# Fitting a helical minibinder to a DUF3630 protein

The site on this DUF3630 domain-containing protein from Colwelliaceae posed a problem of mixed chemistry. Its strands carried leucines and a tryptophan alongside charged residues, while nearby loops offered mostly polar groups. A binder had to cover the nonpolar surface without stranding charges or hydrogen-bonding groups.

Target sequence: MTNVSKCQLTDDALVLINFNFNWHQDDIRDLATNVFSLLPEHRIIEHIVGADREYYRFKFLSEYLILHFESYSNSCWLEAEDQLENPALAIIATQLNNAIN

Starting binder sequence: SPRSRRFRVLIYPYKDHFERQLEQSGNEDDKEAIVKIGEEIFDDHWDYLARELSPEELREFEEEFEEYVDELVEEVDQ

Predicted structure:
Amino acid sequence: MTNVSKCQLTDDALVLINFNFNWHQDDIRDLATNVFSLLPEHRIIEHIVGADREYYRFKFLSEYLILHFESYSNSCWLEAEDQLENPALAIIATQLNNAIN
Amino acid sequence: SPRSRRFRVLIYPYKDHFERQLEQSGNEDDKEAIVKIGEEIFDDHWDYLARELSPEELREFEEEFEEYVDELVEEVDQ
């Protein structure tokens, strides 16, 4: 069962992720765990907690990516580390959408 | 009008939060509640949005969010 309720790849190389409840800062670790459970063979490189934002830098399909959370706006987005288009983004969006029921 | 990455990151979570609040409060079919809840969400977050977005982007954000509110109001009649 996934918490992801909607996932959208934008034309400027963002994967936008919505969850099925109104989440707070202390939910982020569980939400991230749920997202990563849908991405086989990922490798988390670092997890950084800031005042307003929190992110996971990770490797998936030989690409370096960042999963961002901002609790005040309930926003969650994923992008390549260099912010450029790459094929891992479309695959991630597909994997997350396939898990939505 | 131009849509920055910051604008795109923010607009969908606010629409989603609005939809969810309507659904969870049982107000999906109440036009007056839909309008009031939409206004409250935007008003409660205005200072934050004004900090994150340029004045032009903030005006466009408000317009797009209000258009979404109007869309949901129209769906009540359908």
């Amino acid at each position: 069962m996934t918490n992801v309720s909607k996932c959208q790849l934008t034309d400027d190389a963002l994967v936008l992720i919505n969850f099925n409840f109104n989440w707070h800062q202390d939910d982020i670790r569980d939400l991230a765990t749920n997202v990563f459970s849908l991405l086989p063979e990922h490798r988390i490189i670092e997890h950084i907690v800031g005042a307003d934002r929190e992110y996971y830098r990770f490797k998936f399909l030989s690409e370096y990516l960042i999963l961002h959370f901002e609790s005040y706006s309930n926003s969650c987005w994923l992008e390549a580390e260099d912010q450029l288009e790459n094929p891992a983004l479309a695959i991630i969006a597909t994997q997350l959408n396939n898990a939505i029921n | 009008s131009p849509r920055s990455r910051r604008f795109r990151v923010l607009i969908y979570p606010y629409k989603d939060h609005f939809e969810r609040q309507l659904e969870q409060s049982g107000n999906e079919d109440d036009k007056e509640a839909i309008v009031k809840i939409g206004e409250e969400i935007f008003d409660d977050h205005w200072d934050y949005l004004a900090r994150e977005l340029s004045p032009e982007e903030l005006r466009e954000f408000e317009e797009e969010f209000e258009e979404y509110v109007d869309e949901l109001v129209e769906e009540v009649d359908q």

The 78-residue minibinder met the site with its first two helices. A script chose the mutations, and each variant was compared with the template, the best design up to that point. All structures and binding effects described here were computed, and none was measured.

## 1. Position 5

Mutating arginine 5 to methionine was predicted to impair binding. In the first helix, Arg5 had formed a salt bridge with target Glu79, hydrogen-bonded to the backbone of target Asp12 and rested against target Leu14. Methionine offered a long nonpolar chain but no positive charge or hydrogen-bond donor, a plausible reason why the variant could not be placed reliably. The starting design remained the template.

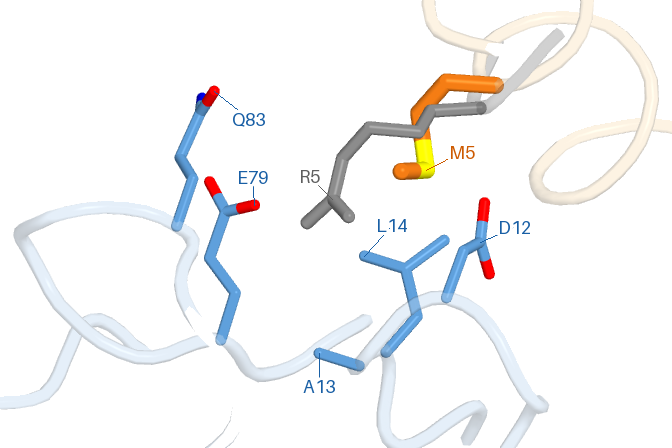
Arginine 5 to methionine, overlaid on the earlier pose near target Asp12, Leu14 and Glu79, with the old side chain gray, the new one orange and target residues blue. In every panel, a dashed line is a polar contact in that particular model; the discussion ignores those that don't recur across predictions.

## 2. Positions 13, 17 and 70

Changing proline 13 to leucine, histidine 17 to phenylalanine and aspartate 70 to glutamine was strongly favored by the calculation. Pro13 had lain against target Asn74 and Ser75, whereas Leu13 reached Ser75 and Trp77. His17 had grazed target Asn22, while Phe17 met target Ser73. Position 70, in the third helix, made no lasting contact in either form.

The pose shifted, bringing binder Val9 onto target Leu14 and binder Tyr12 to target Thr10 and Asp12. Binder Arg8 lost its salt bridge to target Asp11, and binder Arg20 left the backbone of target Phe19 and Asn20. Better nonpolar packing and a more regular helix without proline may both have helped, though no single mutation could be credited. This variant became the template.

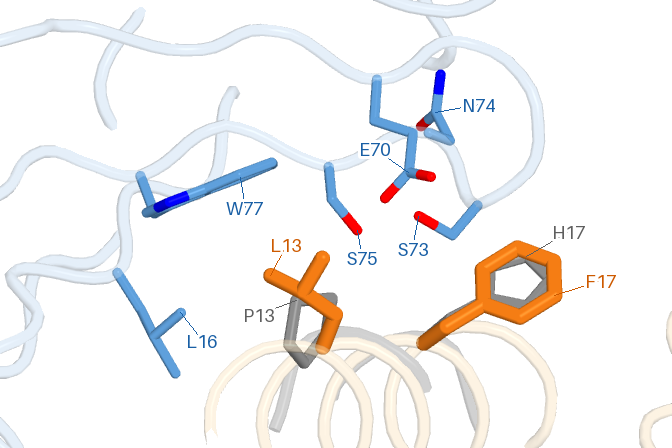
Proline 13 to leucine and histidine 17 to phenylalanine near target Ser73, Asn74, Ser75 and Trp77, with the old binder overlaid on the new pose.

## 3. Positions 14 and 48

Tyrosine 14 to isoleucine, combined with tyrosine 48 to histidine, gave a much poorer predicted binder. Tyr14 had leaned on target Ser73. In the second helix, Tyr48 had contacted target Asp52, Glu70 and Tyr72, with a hydrogen bond to Glu70. The shorter replacements may have fallen short of these partners, but no dependable model of the complex emerged. Neither was kept.

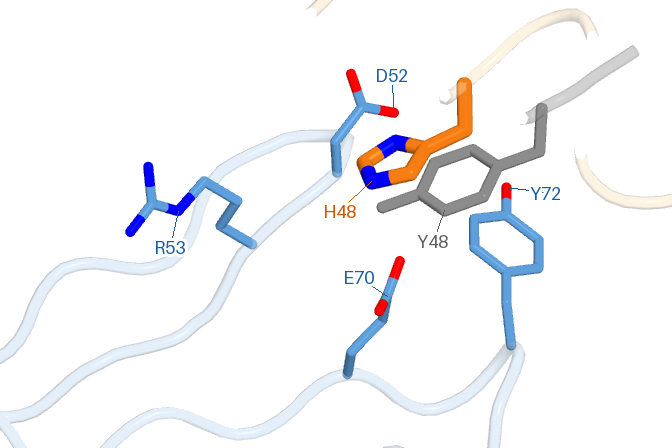
Tyrosine 48 to histidine beside target Asp52, Glu70 and Tyr72.

## 4. Position 9

Mutating valine 9 to threonine was predicted to improve binding. Threonine, similar in shape but carrying a hydroxyl, sat against target Leu14 and Trp77 just as valine had, so its own contacts did not explain the gain. Nearby, binder Arg5 gained a salt bridge with target Asp12 and contact with target Gln83, and binder Tyr12 moved its hydrogen bond from target Asp12 to Asp11. Thr9 joined the template.

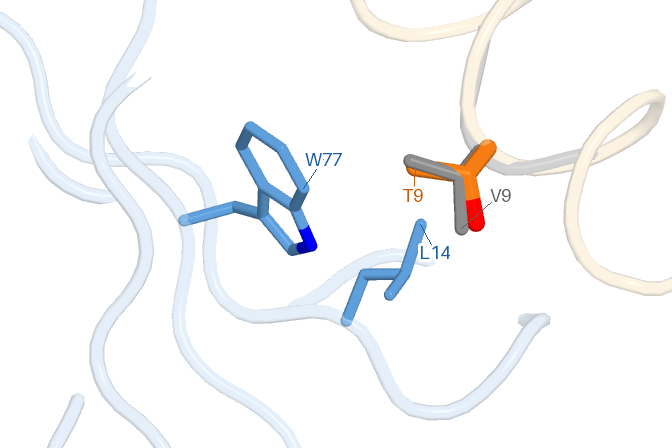
Valine 9 to threonine beside target Leu14 and Trp77.

## 5. Positions 6, 17 and 20

The calculation strongly disfavored arginine 6 to histidine together with phenylalanine 17 to histidine and arginine 20 to lysine. Arg6 had paired with target Glu70, Phe17 had covered target Ser73 and Asn74, and Arg20 had hydrogen-bonded to both of those residues. Histidine is usually neutral, and lysine lacks arginine's broad array of donors, so several interactions were at risk. The variant's placement was uncertain, and the template stood.

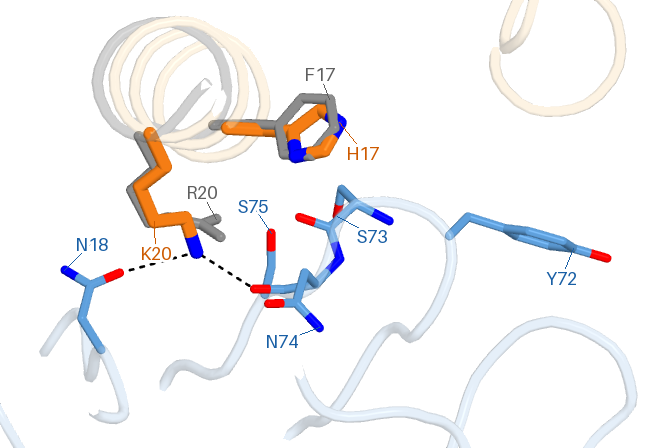
Arginine 20 to lysine and phenylalanine 17 to histidine near target Ser73, Asn74 and Ser75.

## 6. Positions 6 and 24

With arginine 6 changed to lysine and glutamine 24 to leucine, the design was expected to be a far weaker binder. Arg6 had reached target Glu70 despite the like charge of target Arg53 nearby, and Gln24 had hydrogen-bonded to target Asn22. Lysine preserved charge but not shape, and leucine's side chain could not hydrogen-bond. No reliable binding arrangement was found, and both mutations were dropped.

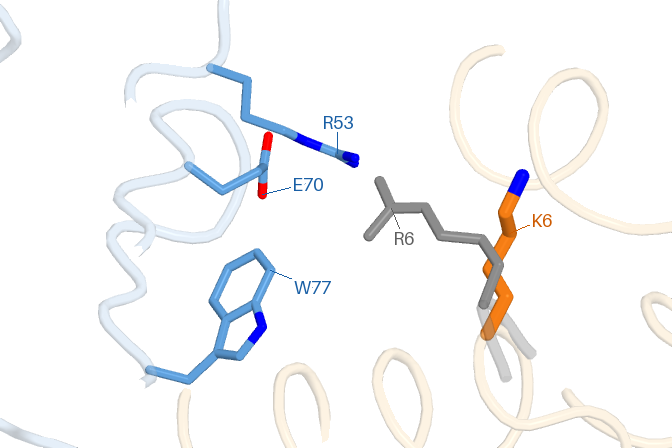
Arginine 6 to lysine near target Arg53, Glu70 and Trp77.

## 7. Positions 12 and 42

Tyrosine 12 to isoleucine, paired with phenylalanine 42 to leucine, produced a better predicted binder. Ile12 kept the tyrosine's packing against target Asp12, Leu14 and Leu16, but gave up target Thr10 and the hydrogen bond to target Asp11. Position 42, in the second helix, had no persistent target contact before or after.

Binder Asp16 gained contact with target Leu16, while binder Arg5 lost its salt bridge to target Asp12 and binder Arg20 lost a hydrogen bond to target Asn74. A compact aliphatic group may have suited the target's leucines, although an indirect effect of Leu42 was also possible. Both mutations entered the template.

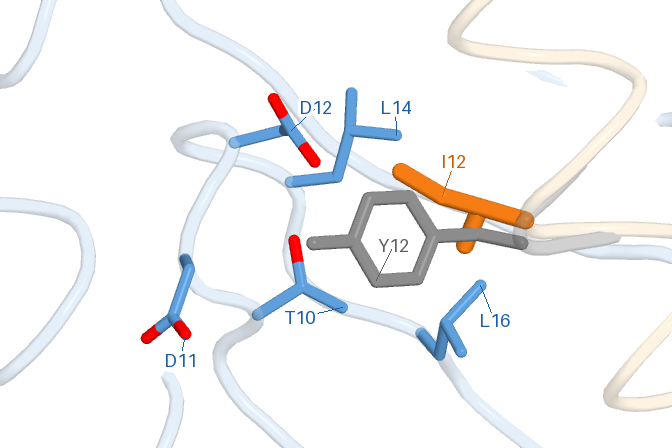
Tyrosine 12 to isoleucine near target Asp12, Leu14 and Leu16.

## 8. Positions 20 and 52

Changing arginine 20 to glutamine and glutamate 52 to isoleucine was predicted to impair binding severely. Arg20 had donated hydrogen bonds to the backbone of target Ser73 and Asn74, and Glu52, in the second helix, had formed a salt bridge with target Arg53. Removing a charged anchor from each helix may explain why the complex could no longer be modelled with confidence. The template was retained.

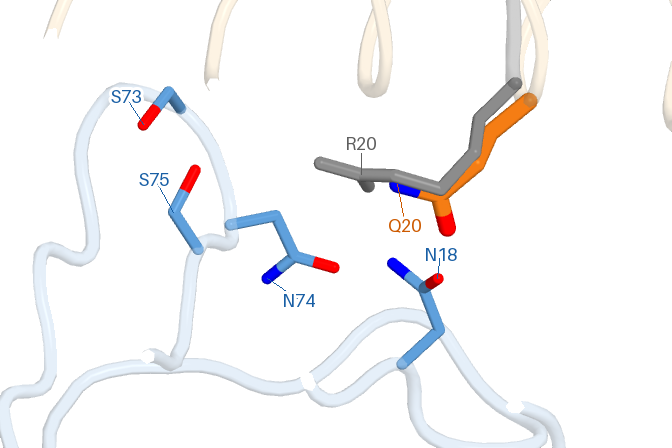
Arginine 20 to glutamine near target Asn18, Ser73 and Asn74.

## 9. Position 20

Arginine 20 to asparagine, made alone, was disfavored by the calculation. Asn20 hydrogen-bonded to target Asn18 in place of the backbone of target Ser73 and Asn74. The short amide apparently could not span the distance that arginine had, and its new partner did not compensate. Arg20 stayed.

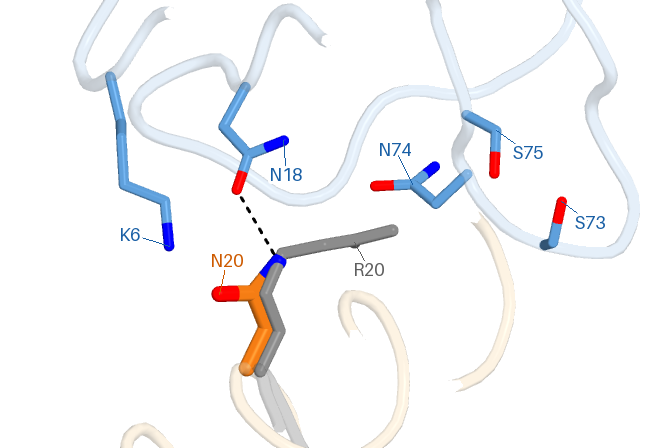
Arginine 20 to asparagine near target Asn18, Ser73 and Asn74.

## 10. Position 13

Mutating leucine 13 to valine yielded a poorer predicted binder. Valine still touched target Trp77 but no longer reached target Ser75, although binder Arg20 gained a hydrogen bond to that serine. Leucine's extra length probably filled the space better, and it also suits a helix more than valine does. The template kept Leu13.

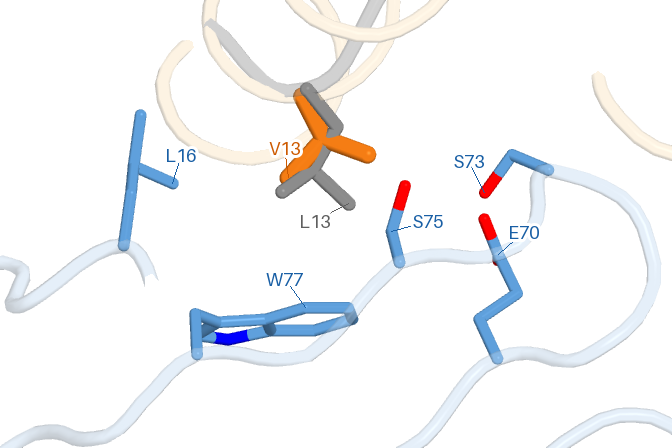
Leucine 13 to valine beside target Ser75 and Trp77.

## 11. Positions 6, 24 and 52

Arginine 6 to lysine, glutamine 24 to leucine and glutamate 52 to glutamine together were strongly disfavored by the calculation. Lys6 held neither the arginine's salt bridge with target Glu70 nor its packing against target Arg53. Neutral Gln52 only brushed Arg53, where glutamate had formed an ion pair. Position 24 skimmed target Asn22 either way, and binder Arg5 left target Leu14. The lost charge pairing seemed the likeliest cause, and the variant was discarded.

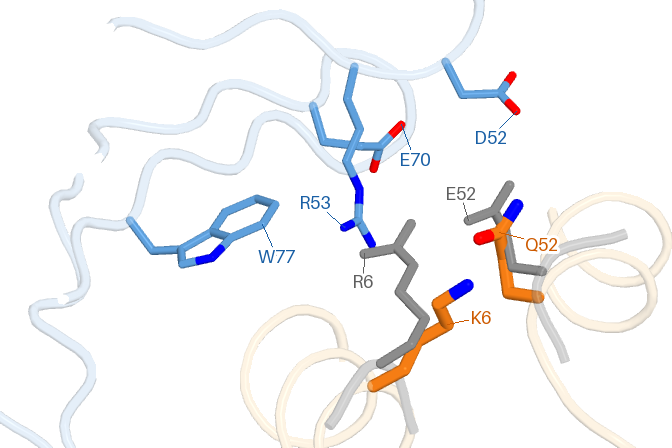
Arginine 6 to lysine and glutamate 52 to glutamine near target Arg53 and Glu70.

## 12. Positions 20, 24 and 54

Combining arginine 20 to asparagine, glutamine 24 to leucine and serine 54 to threonine was expected to give a much weaker binder. Asn20 lacked arginine's bonds to the target backbone and hardly reached target Asn18, while binder Tyr48 lost its packing on target Glu70. Position 24 stayed marginal at target Asn22, and position 54, in a loop, stayed clear of the target. Their own contacts did not explain why the loss was large when that of Asn20 alone had been moderate. None was adopted.

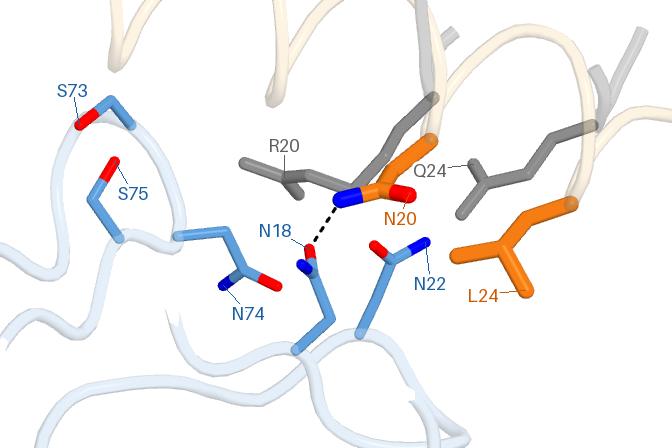
Arginine 20 to asparagine and glutamine 24 to leucine near target Asn18, Asn22, Ser73 and Asn74.

## 13. Position 14

Tyrosine 14 to threonine was predicted to impair binding. The aromatic ring had rested on target Ser73, whereas threonine made no stable contact with the target. Binder His45 picked up contact with Ser73, but apparently could not replace the larger side chain's coverage. Tyr14 was retained.

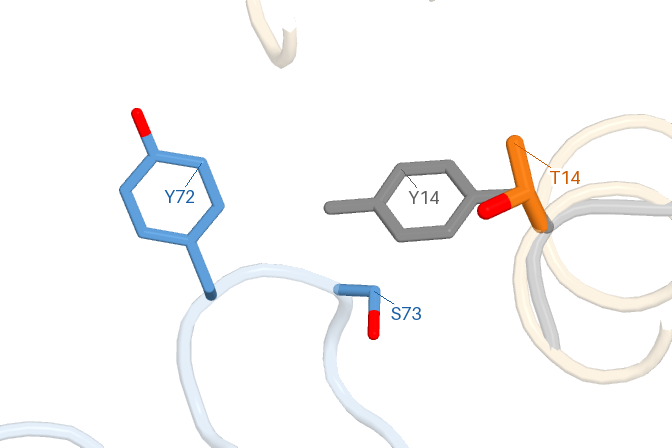
Tyrosine 14 to threonine near target Tyr72 and Ser73.

## 14. Positions 9, 12 and 52

Changing threonine 9 to arginine, isoleucine 12 to leucine and glutamate 52 to alanine made a far poorer predicted binder. Arg9 still lay against target Leu14 and Trp77, but Leu12 traded target Asp12, Leu14 and Leu16 for Thr10. Ala52 lost the salt bridge to target Arg53.

Binder Arg5 and Arg6 also pulled away from target Leu14 and Arg53, respectively. New hydrogen bonds to target Gln83, Asn74 and Tyr72 seemingly could not offset the lost packing and ion pair. The template was unchanged.

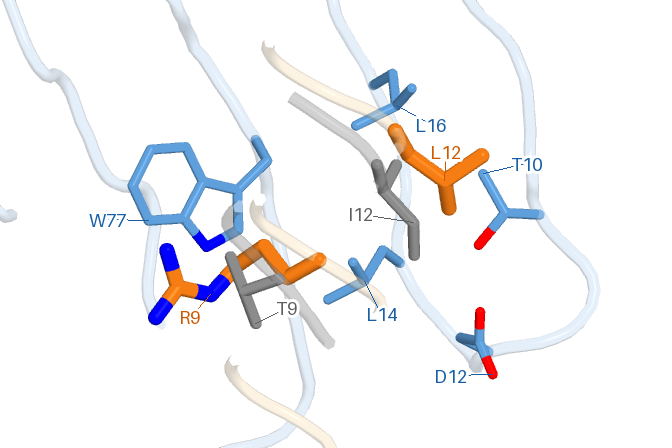
Threonine 9 to arginine and isoleucine 12 to leucine near target Thr10, Leu14, Leu16 and Trp77.

## 15. Positions 9, 20 and 48

The calculation heavily disfavored threonine 9 to isoleucine with arginine 20 to threonine and tyrosine 48 to phenylalanine. Ile9 preserved contact with target Leu14 and Trp77, but Thr20 gave up the bonds to the target backbone and scarcely met target Asn18. Lacking a hydroxyl, Phe48 lost the hydrogen bond to target Glu70 and, of its former partners, kept only target Tyr72.

The backbone of binder Asp44 gained a hydrogen bond to Tyr72, while binder Arg5 and Arg6 lost packing. The missing polar anchors probably contributed, and the mutations were not carried forward.

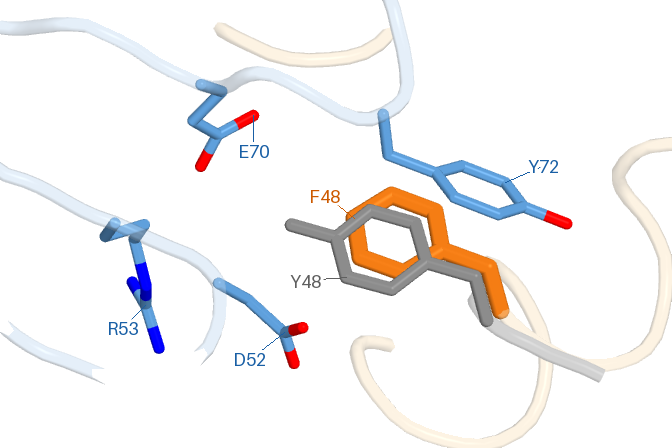
Tyrosine 48 to phenylalanine beside target Asp52, Glu70 and Tyr72.

## 16. Positions 20 and 52

Arginine 20 to asparagine plus glutamate 52 to glutamine was predicted to impair binding greatly. Asn20 hydrogen-bonded to target Lys6 instead of the backbone of target Ser73 and Asn74. Gln52 exchanged the salt bridge with target Arg53 for a hydrogen bond to target Asp52, and binder Arg5 slipped off target Leu14. Since Asn20 alone had cost less, the charge at binder position 52 appeared to matter too. The template stood.

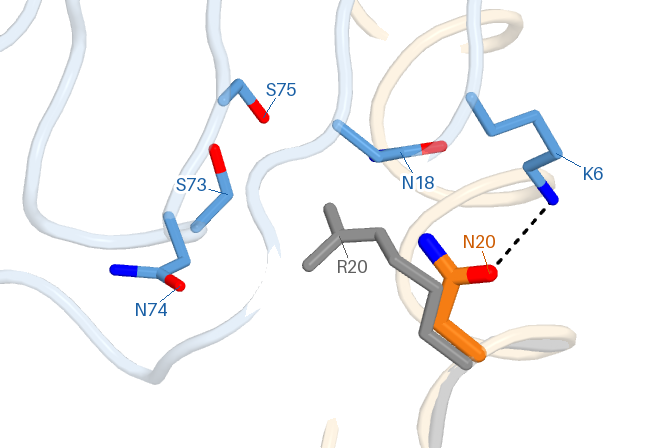
Arginine 20 to asparagine near target Lys6, Ser73 and Asn74.

## What the predictions favored at this site

Variant 7 was the best overall, a far better predicted binder than the starting design, with a confidently modelled interface. It carried Thr9, Ile12, Leu13, Phe17, Leu42 and Gln70 as its mutations.

Final binder sequence: SPRSRRFRTLIILYKDFFERQLEQSGNEDDKEAIVKIGEEILDDHWDYLARELSPEELREFEEEFEEYVQELVEEVDQ

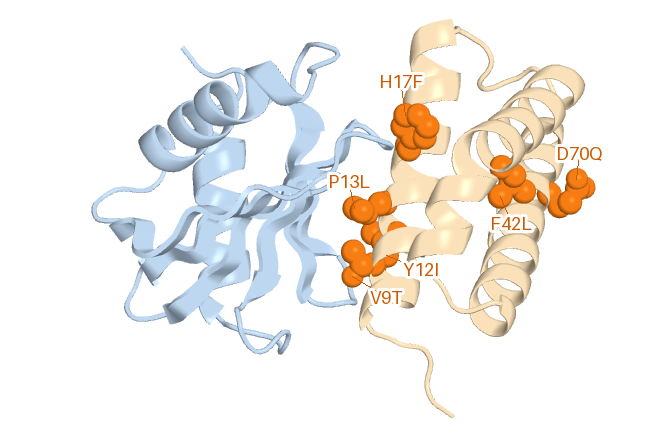
The final complex, with the target pale blue, the binder pale orange and side chains that differ from the start shown as orange spheres.

The predictions favored a first helix that covered target Leu14, Leu16 and Trp77 with binder Thr9, Ile12 and Leu13, and placed the rings of binder Tyr14 and Phe17 against target Ser73. Single mutations supported threonine over valine at position 9, leucine over valine at 13 and tyrosine over threonine at 14. Ile12 and Phe17 were tested only alongside other changes.

Around that patch, the favored design matched polar partners precisely. Binder Arg5 paired with target Glu79, Arg6 with target Glu70 and Arg8 with target Asp12, while binder Arg20 reached the backbone of target Ser73 and Asn74. On the second helix, binder Tyr48 hydrogen-bonded to target Glu70, Arg51 paired with target Asp52, and Glu52 paired with target Arg53. Arg5 and Arg20 had direct support from single mutations, whereas the case for Arg6, Tyr48 and Glu52 rested on combinations, and Arg8 and Arg51 were never varied.

The predictions argued against shortening the side chains at binder positions 13, 14 and 20 or neutralizing those at 5 and 52. More tentatively, they also disfavored seemingly mild swaps such as lysine for Arg6 or phenylalanine for Tyr48.